# A Nanobody Interface on the Helical Face of a CARD

A helical surface rich in charged side chains poses a difficult problem for a binder. Charged groups are well solvated, so covering them pays only if the binder replaces the water they lose with suitable partners. The target here, a CARD domain-containing protein from Euteleosteomorpha, presents such a surface, with an acidic stretch, a more basic stretch and a few aliphatic side chains among them.

Target sequence: VAERRLFSVRKEFIERVSNSVLKDLLDVLLENRVINSGEMESIQALPRADKARELIDSVRRKGNRACRILIHSFSKVDPFLCSSLLK

Starting nanobody (VHH) sequence: QVQLVESGGGLVRPGGSLRLSCAASGSLSNAIFLGWYRQAPGKQRELVARIWGRGTTRYADSVKGRFTISRDNAKNAVYLQMNSLKPEDTAVYYCNADLYEGEVYEYWGQGTQVTVSS

All structures and changes in binding come from a computational assessment of predicted interfaces, and none is measured. Residues are numbered sequentially along each chain, without an antibody numbering scheme. Each mutant is made from, and compared with, the best binder so far, called the working design.

## CDR2 and CDR3 against the charged stretches

From what the model says, G55R/V104A likely diminishes binding severely. In the working design, the backbone of Gly55 in CDR2 hydrogen-bonds to target Glu31, while Val104 in CDR3 rests against target Arg68 and His72. Arginine restricts a backbone that glycine leaves flexible, and alanine offers less nonpolar surface than valine. The mutant cannot be placed reliably on the target, however, and neither edit can be singled out.

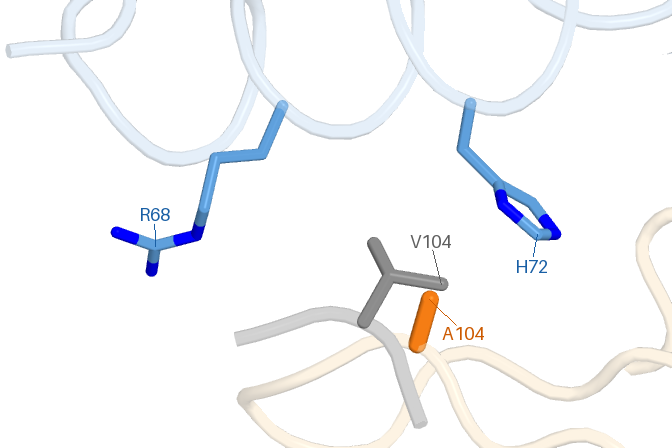
The V104A edit, with the old side chain in gray, the new one in orange, and target Arg68 and His72 in blue. Here and below, any dashes link polar atoms that lie close in one sampled model; the discussion ignores those that don't recur across predictions.

The predicted call for R54D is a large loss. Binder Arg54 lies against target Arg33, so reversing its charge might seem helpful, yet no dependable complex emerges. Target Asp27 and Glu31 are also nearby, and an aspartate may simply be repelled by this acidic neighbourhood.

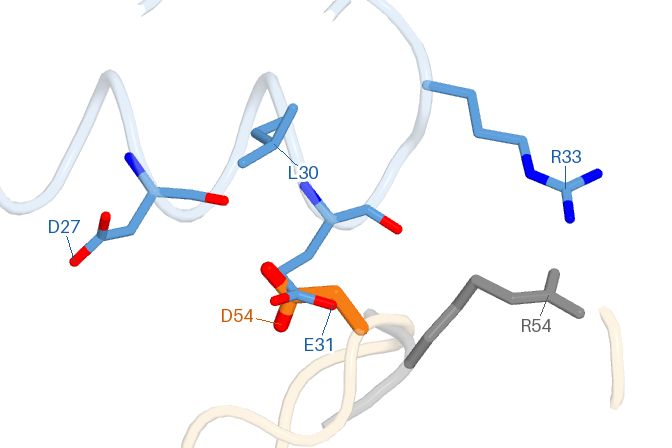
R54D, overlaid on the earlier design's pose, with target Asp27, Leu30, Glu31 and Arg33.

In summary, G53R/G55E/Y100R is a major computed setback. Beforehand, binder Gly53 grazes target Glu31 and Asn32, Gly55 bonds to that same glutamate, and binder Tyr100 lies along target Arg65 and Arg68. The new geometry is uncertain, but the edits plausibly bring acid toward acid in CDR2 and base toward base in CDR3.

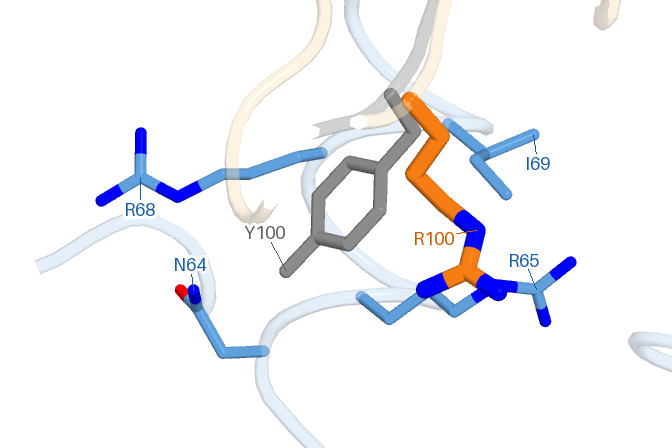
Y100R, overlaid on the earlier design's pose, with target Asn64, Arg65, Arg68 and Ile69.

## The centre of the site around target His72 and Lys76

With I32V/R54Y/D98N installed, the nanobody is expected to be a far inferior binder. In the working design, Ile32 contacts target Ile69, and Asp98 both hydrogen-bonds to target His72 and forms a salt bridge with target Lys76. Asparagine keeps the shape of aspartate but lacks its charge. That may explain the failure to find a settled pose, although the edits at 32 and 54 could contribute.

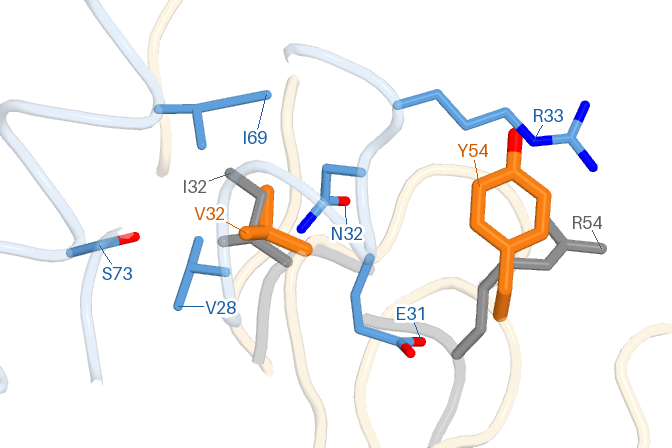
R54Y and I32V, with target residues including Glu31, Arg33 and Ile69.

As for I32Q/F33N, it is predicted to bind much worse. Binder Phe33 in CDR1 spans the site, touching target Val28, His72, Ser73 and Lys76. Replacing it and its hydrophobic neighbour with amides probably makes this patch more costly to bury, though the mutant's own contacts cannot be assigned.

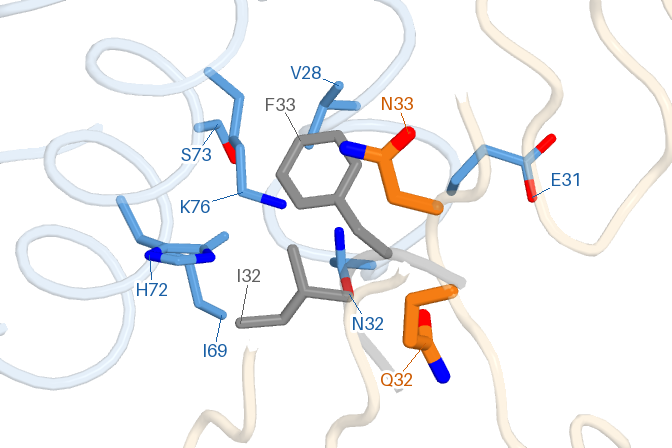
I32Q and F33N, with target residues including Val28, Ile69, His72 and Lys76.

According to the model, F33L/E106R likely weakens binding greatly. Leucine stays hydrophobic but gives up the flat ring, while arginine reverses the charge of binder Glu106, which leans on target His72. A cation may be unwelcome on this basic stretch, but without a trustworthy pose or separate edits the cause remains open.

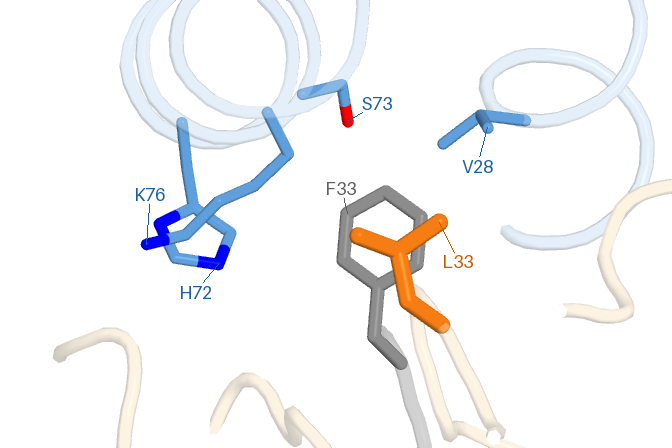
F33L, with target Val28, His72, Ser73 and Lys76.

The computed verdict on A31V/D98Y is a heavy loss. Binder Ala31 only brushes target Asn32, whereas Asp98 is closely engaged with target His72 and Lys76. No convincing arrangement is found for the mutant, and the bulky, neutral tyrosine is the more plausible cause.

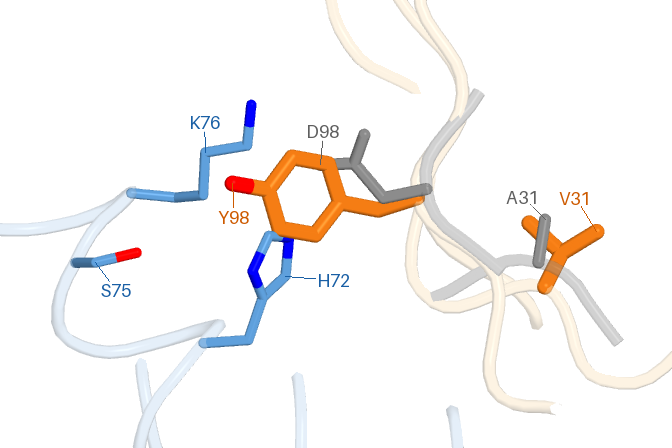
D98Y and A31V, overlaid on the earlier design's pose, with target His72, Ser75 and Lys76.

R54P/G55A/D98E amounts to a neutral change in the prediction and is not carried forward. Binder Glu98 retains the hydrogen bond to target His72 and the salt bridge to Lys76, suggesting that a longer acid can serve here. In CDR2, Pro54 scarcely reaches target Glu31, Ala55 has no stable contact, and Thr56 moves from target Glu31 to Asp27. Binder Glu106 also leaves target His72. Neither Arg54 nor the CDR2 hydrogen bonds to Glu31 appear indispensable.

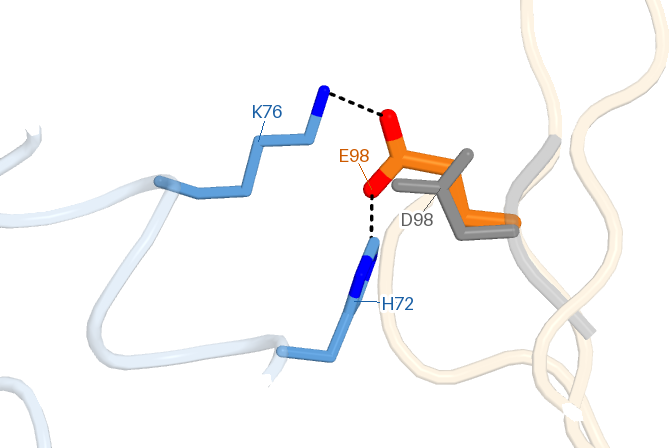
D98E, with target His72 and Lys76.

Carrying F33Y/D98H, the nanobody is predicted to be a much poorer binder. Tyrosine adds a hydroxyl to the closely surrounded ring of binder Phe33, and histidine removes the negative charge facing target Lys76. Either could account for the absence of a well-defined complex.

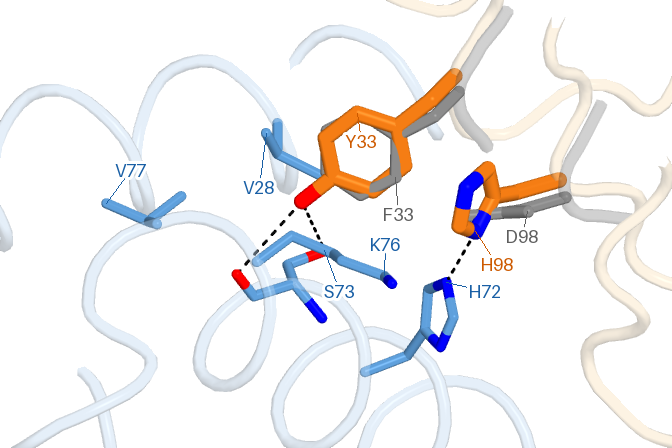
F33Y and D98H, with target Val28, His72, Ser73, Lys76 and Val77.

The D98Q mutant, as modelled, binds the target far worse. It has no reliable pose, but as a single edit it is informative. Glutamine resembles the tolerated glutamate in size and can still form hydrogen bonds, yet it cannot make a salt bridge with target Lys76. Negative charge therefore seems to matter more than length at binder position 98, consistent with every substitution made there.

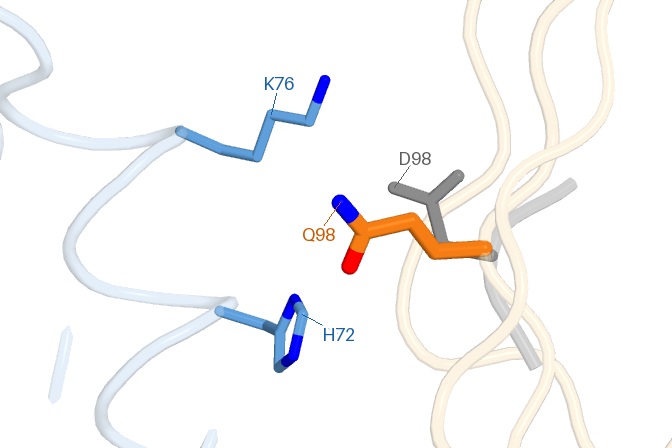
D98Q, with target His72 and Lys76.

## CDR1 and CDR2 along target Asp27, Glu31 and Arg33

The model indicates that F33I/T56I likely has little effect on binding, and the working design stands. Of the phenylalanine's partners, binder Ile33 keeps only target Lys76, while Ile56 gives up a hydrogen bond and sits against target Asp27 and Glu31. New backbone hydrogen bonds, from binder Ile32 to target Asn32 and from binder Gly102 to target Arg68, may compensate. An aromatic ring at 33 is thus not an absolute requirement.

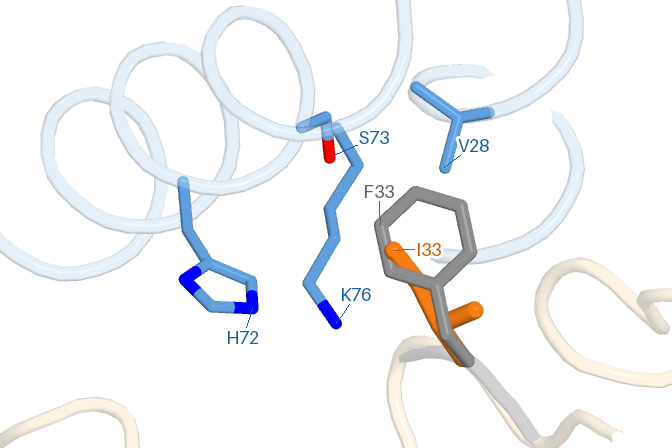
F33I, with target Val28, His72, Ser73 and Lys76.

The predicted call for S29F/T56S is a gain, and this mutant becomes the working design. Binder Ser56 hydrogen-bonds to target Asp27, where threonine engaged Glu31, and Phe29 lightly touches target Glu31 and Arg33, where serine had no lasting contact. Elsewhere, binder Phe33 reaches target Val77, binder Arg50 bonds to the backbone of target Lys76, and binder Ile32 shifts from target Ile69 to His72. Binder Arg54 moves away from the like charge of target Arg33, although binder Trp52 loses target Asp27. The benefit may lie in this broad reseating, which cannot be credited to either edit alone.

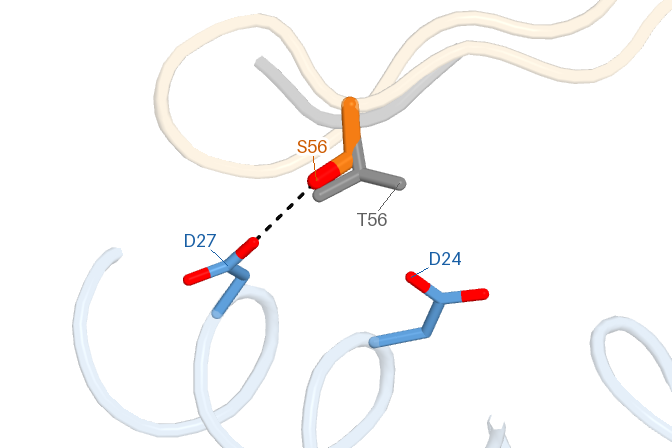
T56S, with the old binder overlaid on the new pose beside target Asp24 and Asp27.

Taken together, I32V/F33Y/S56F is a severe modelled setback. It shortens a binder side chain resting on target His72, adds a hydroxyl to the central ring, and replaces the serine bonded to target Asp27 with a large group unable to make that bond. Each is a plausible liability, and the prediction is too uncertain to show the new contacts.

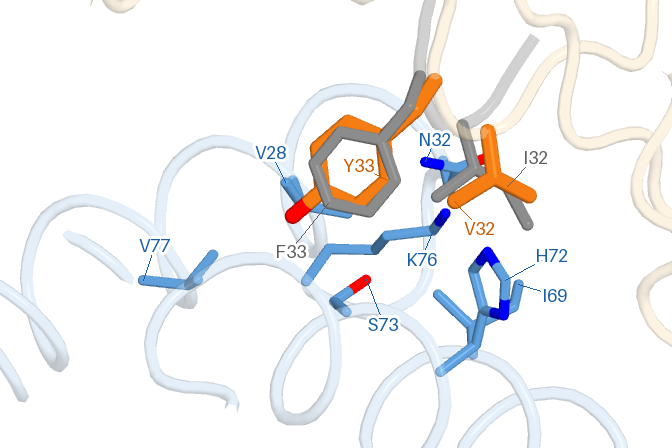
F33Y and I32V, with target residues including Val28, His72, Lys76 and Val77.

With R54Y/S56G/V104E in place, the binder is expected to prove markedly inferior. In the working design, Arg54 now touches target Leu30, Ser56 bonds to target Asp27, and Val104 covers target His72. Glycine deletes the bonding hydroxyl and glutamate puts charge into a nonpolar contact, either of which might explain why no clear binding mode remains. The tyrosine's part is unknown.

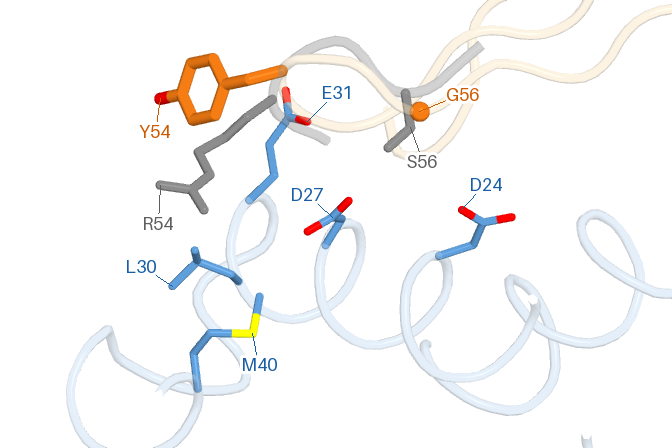
R54Y and S56G, with target Asp24, Asp27, Leu30, Glu31 and Met40.

## The rim around target His72, Lys76 and Val77

Turning to V104I, this mutant is predicted to bind better and becomes the working design. Binder Ile104 meets target His72 as valine did, while binder Ile32 loses its contact with that histidine. The extra carbon may cover the imidazole ring more fully, but the contacts alone do not explain the gain.

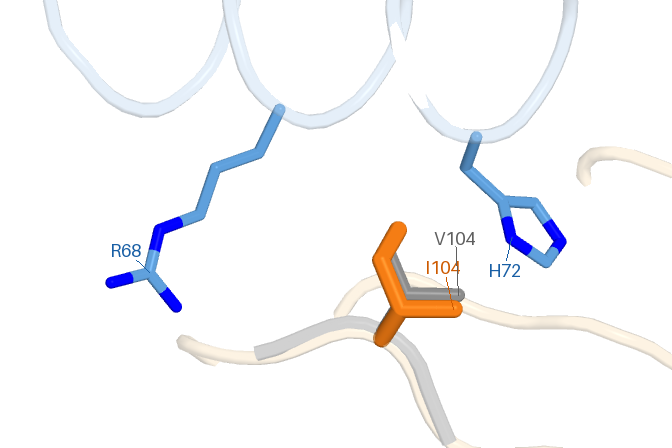
V104I, with target Arg68 and His72.

From what the model says, A31V/G55R/R58N likely enhances binding, and all three edits are kept. Binder Val31 brushes target Asn32 as alanine did, position 55 has no persistent contact before or after, and Asn58 gives up the arginine's marginal touch on target Val77. The effect appears indirect, since binder Phe29 now settles against target Arg33 and binder Trp52 regains target Asp27. Both A31V and G55R occurred earlier in mutants that fared badly, so a poor combination need not rule out its parts in another setting.

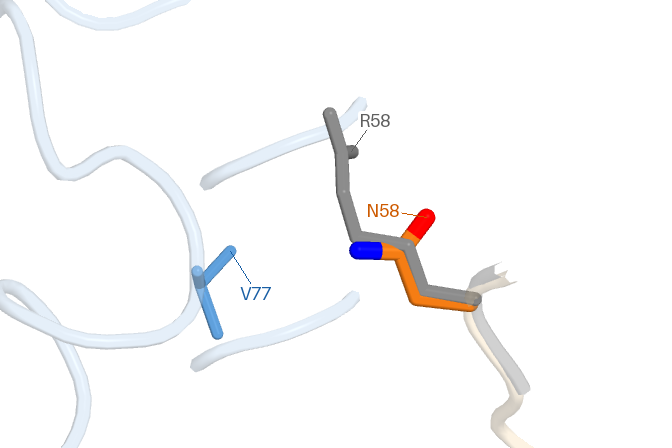
R58N, with target Val77.

The computed call for R50K is a large loss, and the edit is not retained. Binder Arg50 hydrogen-bonds to the backbone of target Lys76 and lies against that residue despite their like charges. Lysine keeps the hydrogen bond and avoids the close approach of charges, but loses the packing. The broad guanidinium group may supply a fit that lysine cannot, although so small a change in contacts only partly explains the size of the loss.

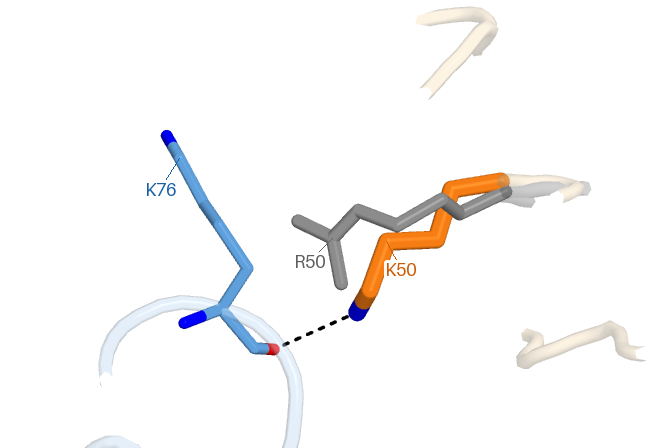
R50K, with target Lys76.

## The interface as a whole

The best design overall carries S29F/A31V/G55R/T56S/R58N/V104I. It is predicted to bind far better than the starting nanobody, and its interface is modelled with confidence.

Final sequence: QVQLVESGGGLVRPGGSLRLSCAASGSLFNVIFLGWYRQAPGKQRELVARIWGRRSTNYADSVKGRFTISRDNAKNAVYLQMNSLKPEDTAVYYCNADLYEGEIYEYWGQGTQVTVSS

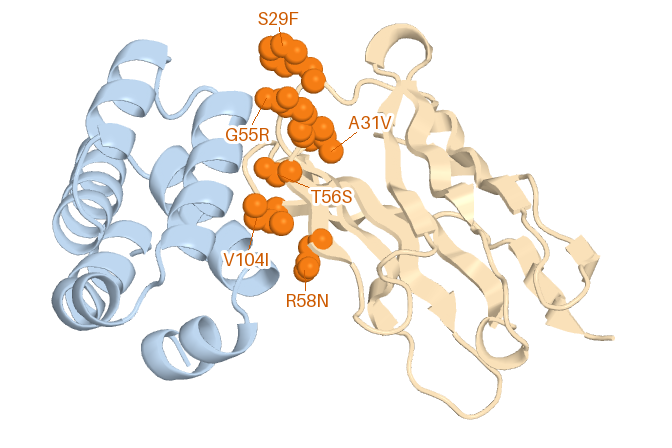
The final complex, with the target in pale blue, the binder in pale orange, and side chains that differ from the start as orange spheres.

The predictions favor a binder organised around target His72 and Lys76. The clearest preferences, each supported by a single edit, are an acid at binder position 98, arginine over lysine at 50, and isoleucine over valine at 104. In the final complex, binder Asp98 bonds to His72, while the salt bridge to Lys76 comes from binder Glu106. Position 33 suits a hydrophobic side chain, with phenylalanine reaching from target Val28 to Val77 and isoleucine tolerated in one combination.

Around this centre, binder Trp52 covers target Asp24, Asp27 and Val28, and binder Tyr100 covers target Arg65, Arg68 and Ile69, although neither aromatic is tested on its own. A small hydrogen-bond donor at 56 suits target Asp27, while binder Phe29 and Asn30 engage target Arg33. The predictions disfavor neutralising position 98 and placing aspartate at 54. Less certainly, because the evidence comes from combined edits, they also disfavor polar groups at 33 and arginine at 100 or 106, opposite the target's basic stretch.